Changing an antibody Fv against citrate lyase subunit gamma

The target was citrate lyase subunit gamma from an unclassified Oceanispirochaeta: MQRSSDLETSAGSTGKSDVLVTVQRIKGDLKIELKSTLKNLYSESQKLIIKDTVNKLKEDHLLISVEDNQALDFVLKARLKAAVSALQRTEESS

The starting Fv, numbered sequentially along each chain, was: VH: QVQLQQPGTDLVKPGASVKLSCKASGYNILEHFTHWVKQRPGQGLEWIGNIFPGDDDTNQNEKFKNKATLTVDKSSSTAYMHLSSLTSEDSAVYYCAILGNFLDYWGQGTTLTVSS VL: DIVMTQSQKFMSTSVGDRVSVTCKASQNVGISVAWYQQKPGQSPKALIYSASYRYSGVPDRFTGSGSGTDFTLTISDVQSEDLTEYFCEQAFLSSMTFGGGTKLEIK

Folding the sequences together gives this model.
Amino acid sequence: MQRSSDLETSAGSTGKSDVLVTVQRIKGDLKIELKSTLKNLYSESQKLIIKDTVNKLKEDHLLISVEDNQALDFVLKARLKAAVSALQRTEESS
Amino acid sequence: QVQLQQPGTDLVKPGASVKLSCKASGYNILEHFTHWVKQRPGQGLEWIGNIFPGDDDTNQNEKFKNKATLTVDKSSSTAYMHLSSLTSEDSAVYYCAILGNFLDYWGQGTTLTVSS
Amino acid sequence: DIVMTQSQKFMSTSVGDRVSVTCKASQNVGISVAWYQQKPGQSPKALIYSASYRYSGVPDRFTGSGSGTDFTLTISDVQSEDLTEYFCEQAFLSSMTFGGGTKLEIK
């Protein structure tokens, strides 16, 4: 995996009904890494949410790491938006 | 502590508009979807929509597309729902809520009465 | 849009019984289902998330099960405080829909 910078940001937690989302820039296409503390048979729906959210944010070239503890889809979306927003702010400051 | 403060009641006339408020405290409103839910007397819960104030992303039940408009005042951490062209069908309790992050918080609800 | 159907609006039961409240989704929602309890005059209280996991402080007599389109909230050893209303809810992708509710009553 090829990274564009050392910066990474995260939002959320691995607590019950939550999800920890970590994002960082990479040189290649969008990459999604899903981890779950419990088995999740619907990882394809989580990927769909992530791809749609990233597209609407007009972002690309991200590594998105997701550690899920059975969060609702709106929680996943909120954490991803927060992590991406924090990354953008950090990049603007440096 | 997470709190969502809503006024207890509001009385309005048919055909008017109203702006219902939901003041958030104890968390960063910019990091969560705020949801609105309608409940008519003796009836079930009906999702109206939500808003993510960081980028003004909104999702809304099609039934309420022309009835409700959702906004957030970030400086006061207050979510608003504007209801237009009120009829007796709009008489209900309206809840604001955040869902997820281990916490499932609901406001106490505002009872809206539309009466001629 | 995804419709959540609770086919029984009222169910009669007795203290100490085992009762199951059902909910059917109009399409596959995976495990993106929650269950709420609502007592008269109060805001809803979350019981179950992701079909089968209890929120903190929820008694273990409440169990959730199901995936896809068919979901069940089971209450074992029903207590008098459990005789109230229950709603299922889906939060799949970018929408949210509640079931119509099921009120548990004294037999």
């Amino acid at each position: 995996m090829q990274r564009s910078s050392d910066l990474e940001t995260s939002a959320g937690s691995t607590g019950k009904s939550d999800v920890l989302v970590t994002v960082q820039r990479i040189k290649g296409d969008l990459k999604i890494e899903l981890k779950s503390t419990l088995k999740n048979l619907y990882s394809e729906s989580q990927k769909l949410i992530i791809k749609d959210t990233v597209n609407k944010l007009k972002e690309d070239h991200l590594l998105i790491s997701v550690e899920d503890n059975q969060a609702l889809d709106f929680v996943l979306k909120a954490r991803l938006k927060a992590a991406v927003s924090a990354l953008q702010r950090t990049e603007e400051s440096s | 502590q997470v709190q969502l403060q809503q006024p207890g009641t509001d009385l309005v006339k048919p055909g008017a508009s109203v702006k219902l408020s939901c003041k958030a405290s104890g968390y960063n409103i910019l990091e969560h979807f705020t949801h609105w839910v309608k409940q008519r007397p003796g009836q079930g819960l009906e999702w109206i929509g939500n808003i993510f104030p960081g980028d003004d992303d909104t999702n809304q039940n099609e039934k309420f597309k022309n009835k409700a408009t959702l906004t957030v005042d970030k400086s006061s951490s207050t979510a608003y729902m504007h209801l237009s062209s009120l009829t007796s069908e709009d008489s209900a309790v309206y809840y604001c809520a955040i869902l997820g992050n281990f916490l499932d918080y609901w406001g106490q609800g505002t009872t809206l009465t539309v009466s001629s | 849009d995804i419709v959540m159907t609770q086919s029984q609006k009222f169910m009669s039961t007795s203290v100490g019984d085992r009762v199951s409240v059902t909910c059917k989704a109009s399409q596959n929602v995976g495990i993106s289902v929650a269950w709420y309890q609502q007592k008269p005059g109060q805001s809803p209280k979350a019981l179950i998330y992701s079909a089968s996991y209890r929120y903190s402080g929820v008694p273990d007599r409440f169990t959730g099960s199901g995936s896809g389109t068919d979901f069940t909230l089971t209450i074992s050893d029903v207590q008098s405080e459990d005789l109230t209303e229950y709603f299922c809810e889906q939060a799949f992708l970018s929408s949210m829909t509640f079931g119509g509710g099921t009120k548990l009553e004294i037999k």

All structures and outcomes described here were computed, and none was measured by experiment.

In the first round, VH Asn50→Phe/VH Leu99→Gly/VH Gly100→Tyr/VL Leu93→His impaired predicted binding relative to the reference, the best design so far and at this point the starting Fv. VH Asn50 had lain against target Phe74, while VL Leu93 had packed on target Leu48 and Ile49 and made a backbone hydrogen bond to Asp73. Histidine may have suited that hydrophobic patch poorly, but the variant could not be placed reliably on the target, and no single change could be blamed.

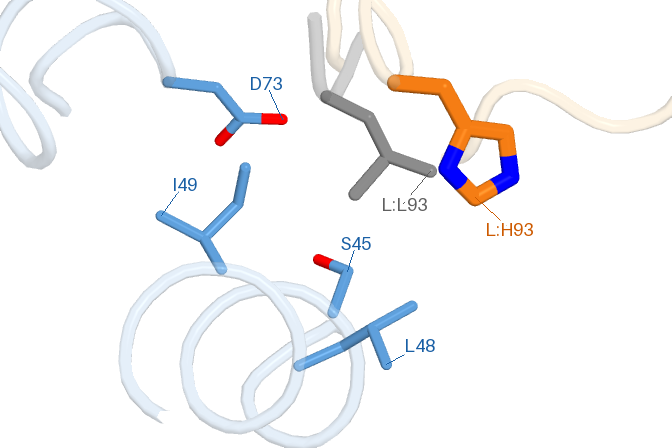
VL Leu93→His, overlaid on the earlier pose near target Ser45, Leu48, Ile49 and Asp73, with the old side chain gray, the new one orange and the target's residues blue. Here and below, any dashes link polar atoms that lie close in one sampled model; the text counts only contacts that most of the models share.

Swapped into the reference, VH Asp57→Asn/VH Leu99→Tyr/VL Gly30→Ala/VL Tyr49→Asn was predicted to weaken binding. VH Asp57 in CDR-H2 had formed salt bridges with target Lys77 and Lys81, which a neutral amide cannot do. The framework residue VL Tyr49 also lost the ring that had rested on target Ser17 and Gln70. Either loss could have mattered, although the new binding geometry was uncertain.

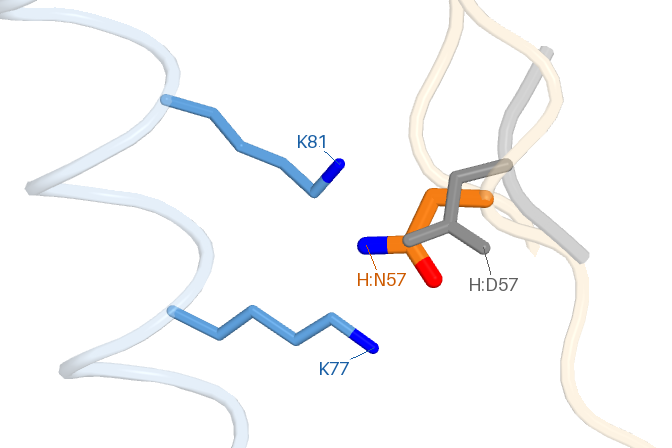
VH Asp57→Asn, overlaid on the earlier pose near target Lys77 and Lys81.

When VH Asn50→Gly/VH Leu103→Phe/VL Leu93→Trp/VL Ser95→Arg was modeled, the complex was destabilized. Glycine removed a side chain that had touched target Phe74, and much larger residues entered CDR-L3, where VL Ser95 had only grazed the same ring. Crowding was a possible cause, but no dependable arrangement emerged to test the idea.

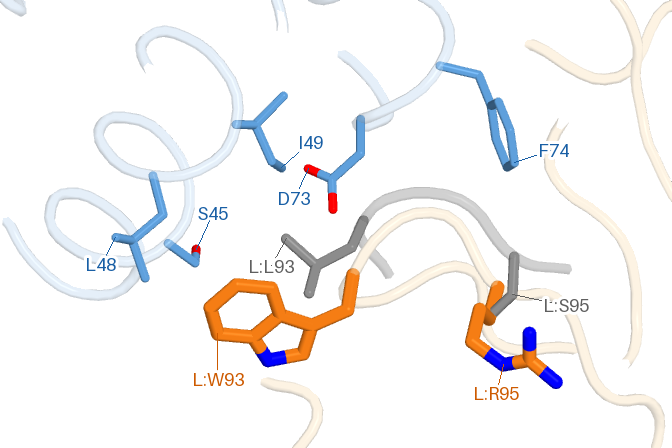
VL Leu93→Trp/VL Ser95→Arg with target Ser45, Leu48, Ile49, Asp73 and Phe74.

Predicted binding strength for the VH Gly100→Ser variant was lower than for the reference. This CDR-H3 glycine had made only glancing contact with target Ser17 and Val75. With serine there, the model no longer settled on a convincing complex, a result those light contacts did not explain.

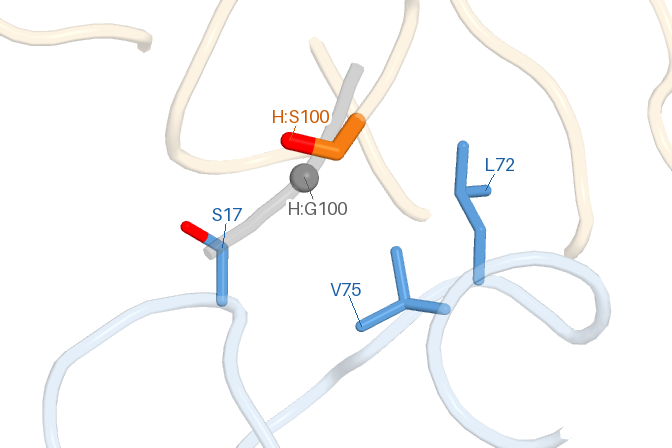
VH Gly100→Ser with target Ser17, Leu72 and Val75.

The changes VH Asn59→Phe/VL Asn28→Gln/VL Ile31→Gly/VL Ser94→Arg compromised computed affinity. VL Ile31 in CDR-L1 had packed against target Tyr42, and glycine left no side chain to do so. VH Asn59 and VL Ser94 had both brushed target Phe74 and Lys77, so the arginine may have brought positive charge near a lysine. The variant's position was too uncertain to confirm either explanation.

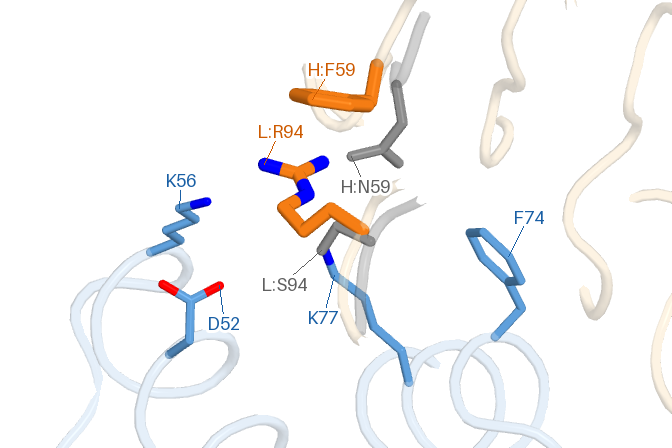
VL Ser94→Arg/VH Asn59→Phe with target Asp52, Lys56, Phe74 and Lys77.

For VL Tyr49→Phe/VL Phe92→Trp/VL Ser95→Arg, the binding prediction was a loss. These changes removed the hydroxyl from the ring beside target Ser17 and Gln70, enlarged the ring on target Ser45, and again put arginine near target Phe74. No trustworthy complex resulted, and their effects could not be separated.

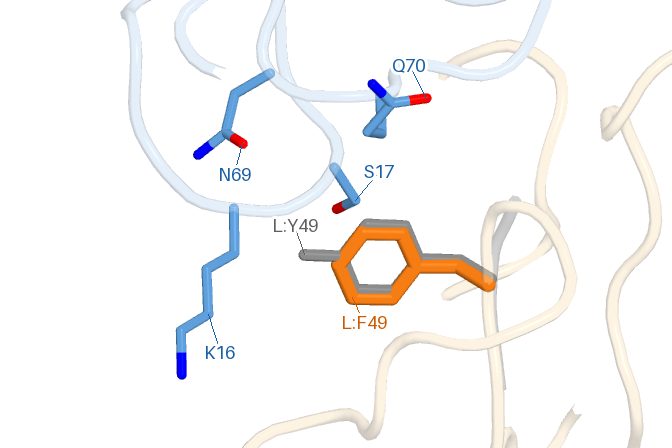
VL Tyr49→Phe, overlaid on the earlier pose near target Lys16, Ser17, Asn69 and Gln70.

VH Gly100→Asp was predicted to improve binding by a large margin, and the variant became the reference. Aspartate packed against target Val75, which glycine had hardly reached. VH Phe102 also gained contact with Val75, VL Ile31 with target Leu38, and VL Phe92 with target Leu41. In exchange, VL Ser50 lost its hydrogen bond to the target Gln70 backbone and VL Leu93 left target Ile49.

Because serine had fared worse here, merely adding a side chain was not enough. The negative charge may have suited the nearby target helix, which carries Lys77, Arg79 and Lys81, although Asp100 showed no salt bridge at this stage.

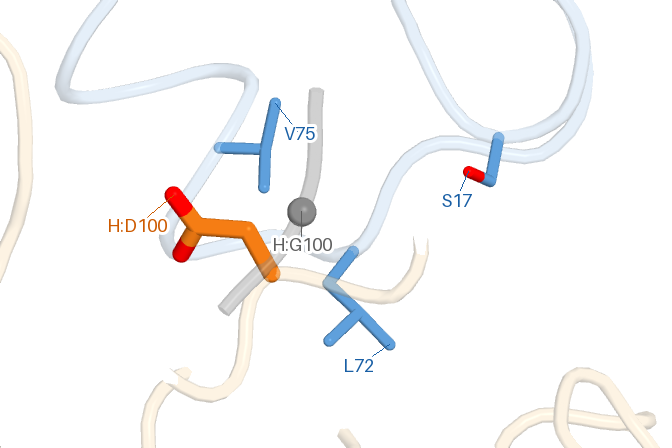
VH Gly100→Asp with target Ser17, Leu72 and Val75.

Introduced into this reference, VH Thr34→Met/VH Asn59→Gln/VH Asn101→Pro/VL Ile31→Trp boosted predicted binding, and all four changes were carried forward. VL Trp31 covered target Leu38, Tyr42 and Gln70, as isoleucine had, and extended to the loop residues Ala71 and Leu72. VH Pro101 kept its predecessor's contact with target Leu72 and added Ser17. VH Met34 made no lasting contact, and VH Gln59 gave up target Phe74 to graze Lys77.

The broad indole and a stiffer CDR-H3 were plausible sources of the gain, though neither was tested alone. The gain came despite lost backbone hydrogen bonds to target Tyr42 and Ser17 and a lost salt bridge between VH Asp57 and target Lys77.

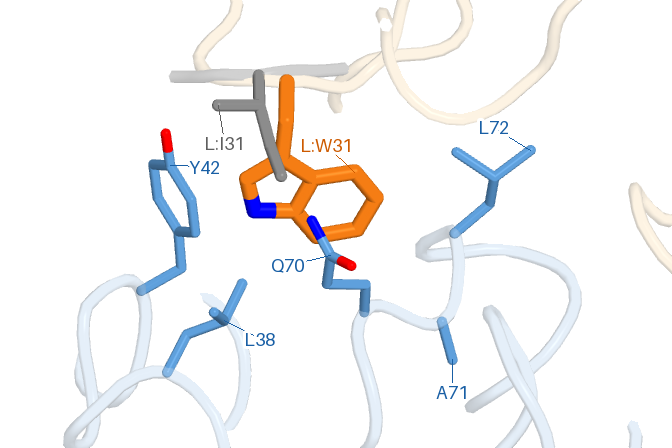
VL Ile31→Trp with target Leu38, Tyr42, Gln70, Ala71 and Leu72.

Modeling VL Ala91→Ile gave a less stable complex. Alanine in CDR-L3 had packed on target Leu72, and isoleucine touched both Leu72 and Phe74, but VH Phe102 came away from target Ser17. The branched side chain may have been too bulky to let the rest of the interface close.

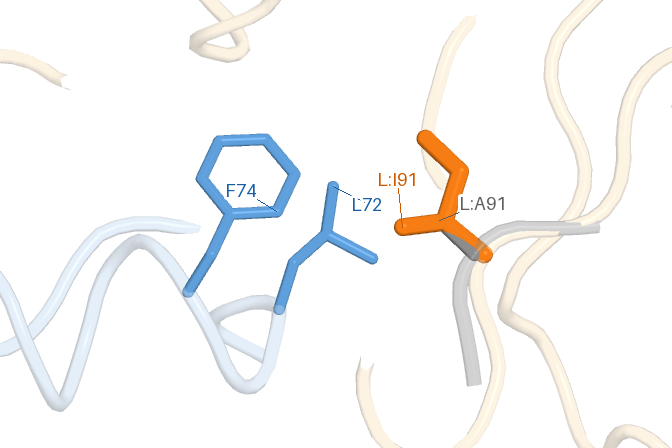
VL Ala91→Ile with target Leu72 and Phe74.

Binding of the VL Phe92→Tyr variant seemed weaker in the model than that of the reference. Phenylalanine had only skimmed target Asp73, and tyrosine added just a faint contact with Ser45. In CDR-H3, Asp100 traded packing on target Val75 for a salt bridge with Arg79, Pro101 shifted from target Leu72 to Val75, and Phe102 left target Ser17. VL Ser50 regained its hydrogen bond to the target Gln70 backbone, but the new polar interactions apparently did not repay the disturbed packing.

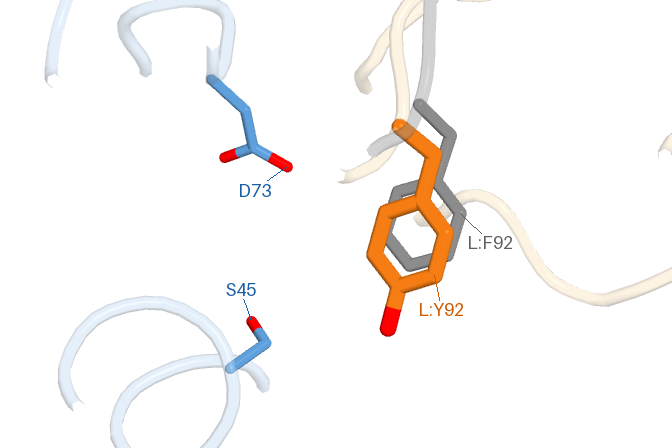
VL Phe92→Tyr with target Ser45 and Asp73.

The combination VH Phe33→Tyr/VH Asp100→Ser/VL Trp31→Ile/VL Ala91→Arg sharply reduced predicted affinity, leaving no credible binding geometry. It removed the aspartate and tryptophan adopted earlier and put a long, charged residue where alanine had met target Leu72. It also added a hydroxyl to the CDR-H1 ring that had lain on target Phe74, Lys77 and Ala78. Any of these could have contributed.

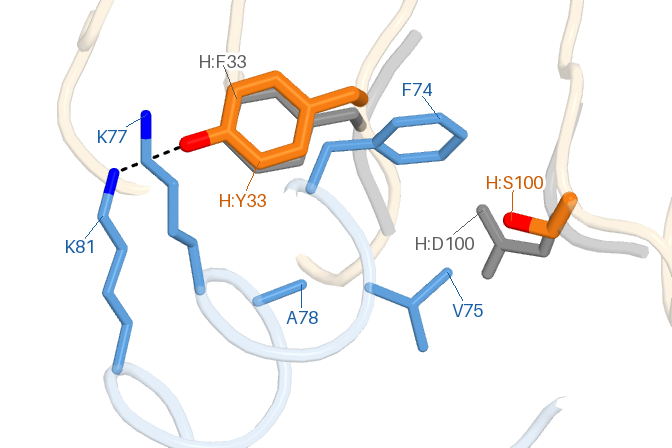
VH Phe33→Tyr/VH Asp100→Ser with target Phe74, Val75, Lys77, Ala78 and Lys81.

The prediction for VH Phe102→Val/VL Gly30→Leu/VL Leu93→Asn was essentially no change in binding, and the reference was kept. VH Phe102 had spanned target Ser17, Asp18, Val75 and Arg79, whereas valine held only Asp18. Hydrogen bonds from the VL 93 backbone to target Asp73 and from VL Tyr53 to target Gln70 were lost. Against this, VL Leu30 packed on target Tyr42 and VH Asp100 paired with target Arg79, so gains and losses may have canceled.

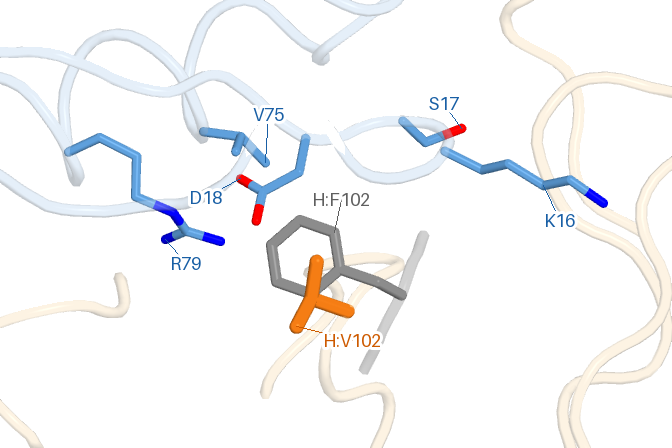
VH Phe102→Val with target Lys16, Ser17, Asp18, Val75 and Arg79.

VL Tyr53→Val was expected to impair binding. This CDR-L2 tyrosine had packed on target Lys16 and hydrogen-bonded to Gln70. Valine kept the packing but had no polar group to make the bond, a likely cause of the decline. CDR-H3 also shifted as it had with VL Phe92→Tyr, and again the salt bridge from VH Asp100 to target Arg79 did not rescue the variant.

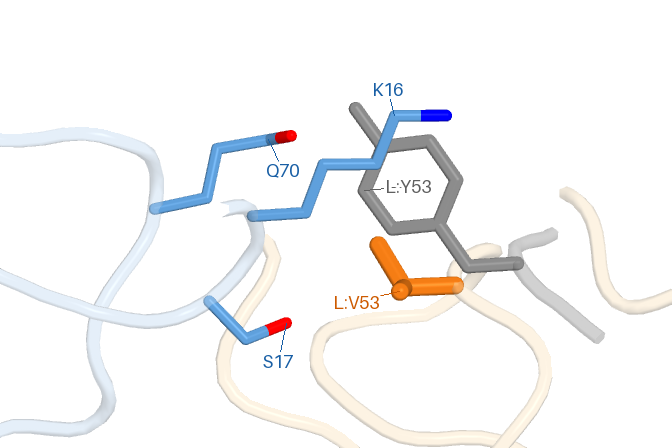
VL Tyr53→Val with target Lys16, Ser17 and Gln70.

Placed in the reference, VH His32→Tyr/VH Phe102→Gln/VH Asp104→His strengthened predicted binding, and the variant became the new reference. VH Gln102 gave up the ring's contacts with target Ser17, Val75 and Arg79, but stayed on Asp18 and hydrogen-bonded to the backbone of Lys16. VH Asp100 formed the salt bridge with target Arg79, this time while keeping its hold on Val75. VH Tyr32 only brushed Arg79, as histidine had, and position 104 made no steady contact before or after. A neutral amide plausibly suited this polar edge of the target, but the credit belonged to the three changes together.

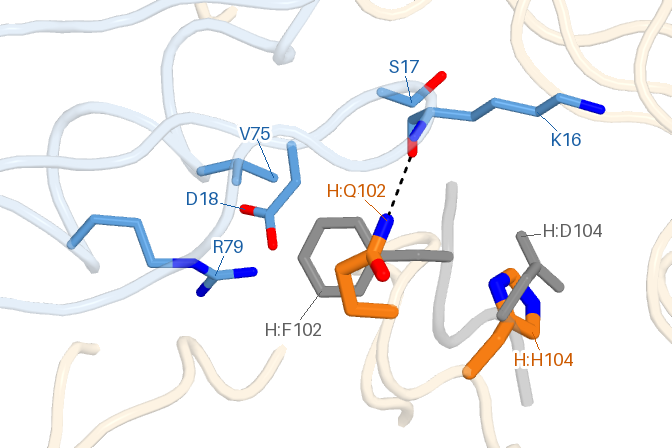
VH Phe102→Gln/VH Asp104→His with target Lys16, Ser17, Asp18, Val75 and Arg79.

With VH Gln102→Asp, the modeled complex was destabilized. Aspartate formed a salt bridge with target Arg79, but it lost the hydrogen bond to Lys16 and put negative charge close to Asp18. VH Asp100 and Pro101 also came off target Val75 and Leu72, respectively. Repulsion and lost packing appeared to outweigh the salt bridge and the new backbone hydrogen bonds from VL Val29 to target Tyr42 and VL Ser94 to target Asp73.

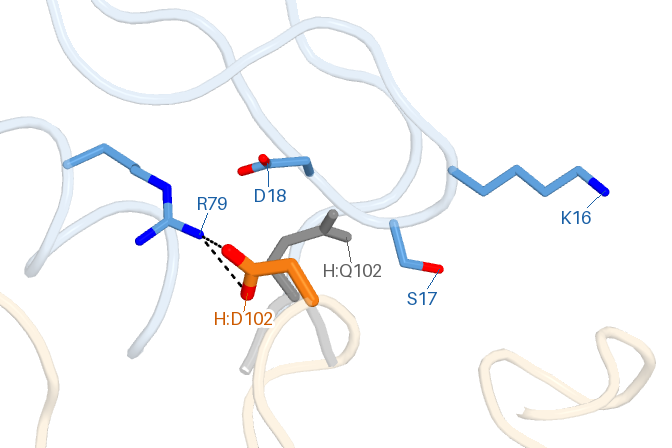
VH Gln102→Asp with target Lys16, Ser17, Asp18 and Arg79.

Computed binding strength for the VL Ser32→Val variant was about level with the reference, and the change was not kept. Both side chains lay at the fringe of target Leu72. Elsewhere, VH Gln59 gained a hydrogen bond to target Lys77 while VL Leu93 lost its backbone bond to target Asp73, perhaps an even exchange.

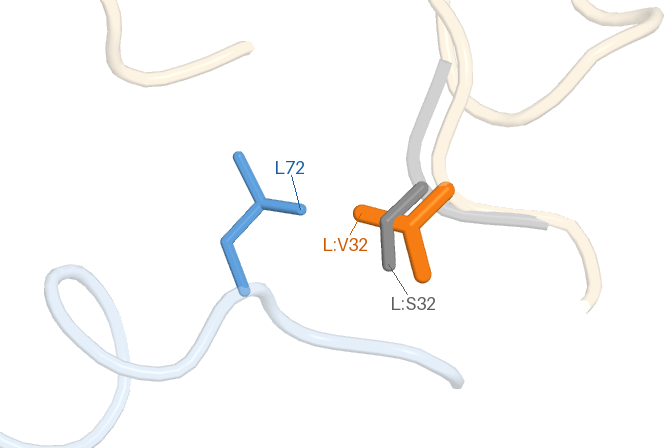
VL Ser32→Val with target Leu72.

The best design was therefore the one from round 14, which had a confidently modeled interface and was predicted to bind far better than the starting Fv. It carried VH His32→Tyr/Thr34→Met/Asn59→Gln/Gly100→Asp/Asn101→Pro/Phe102→Gln/Asp104→His and VL Ile31→Trp.

Its sequence was: VH: QVQLQQPGTDLVKPGASVKLSCKASGYNILEYFMHWVKQRPGQGLEWIGNIFPGDDDTQQNEKFKNKATLTVDKSSSTAYMHLSSLTSEDSAVYYCAILDPQLHYWGQGTTLTVSS VL: DIVMTQSQKFMSTSVGDRVSVTCKASQNVGWSVAWYQQKPGQSPKALIYSASYRYSGVPDRFTGSGSGTDFTLTISDVQSEDLTEYFCEQAFLSSMTFGGGTKLEIK

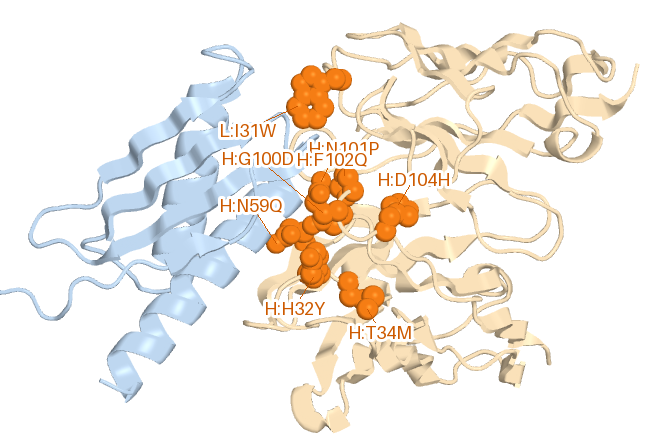
The final complex, with the target pale blue, the binder pale orange and side chains that differ from the start shown as orange spheres.

Overall, the predictions favored a binder that covered the nonpolar surface of the target helix and met its basic residues with acids. VH Phe33, VH His35 and VL Met96 surrounded target Phe74, VH Phe52 lay on Ala78, and VH Asp55 and Asp57 paired with Lys81, though none of these was tested alone. The clearest single preference was for aspartate at VH 100, which in the final design packed on target Val75 and paired with Arg79.

Along the target loop from Gln70 to Leu72, the favored design had a broad aromatic at VL 31, proline at VH 101, a small residue at VL 91 and a hydrogen-bonding tyrosine at VL 53. Beside target Lys16 and Asp18, it had a neutral polar residue at VH 102. The predictions argued against an acid at VH 102, serine at VH 100, extra bulk at VL 91 and a hydroxyl on VL Phe92. They also disfavored gaining a salt bridge at the expense of CDR-H3 packing on target Leu72 and Val75.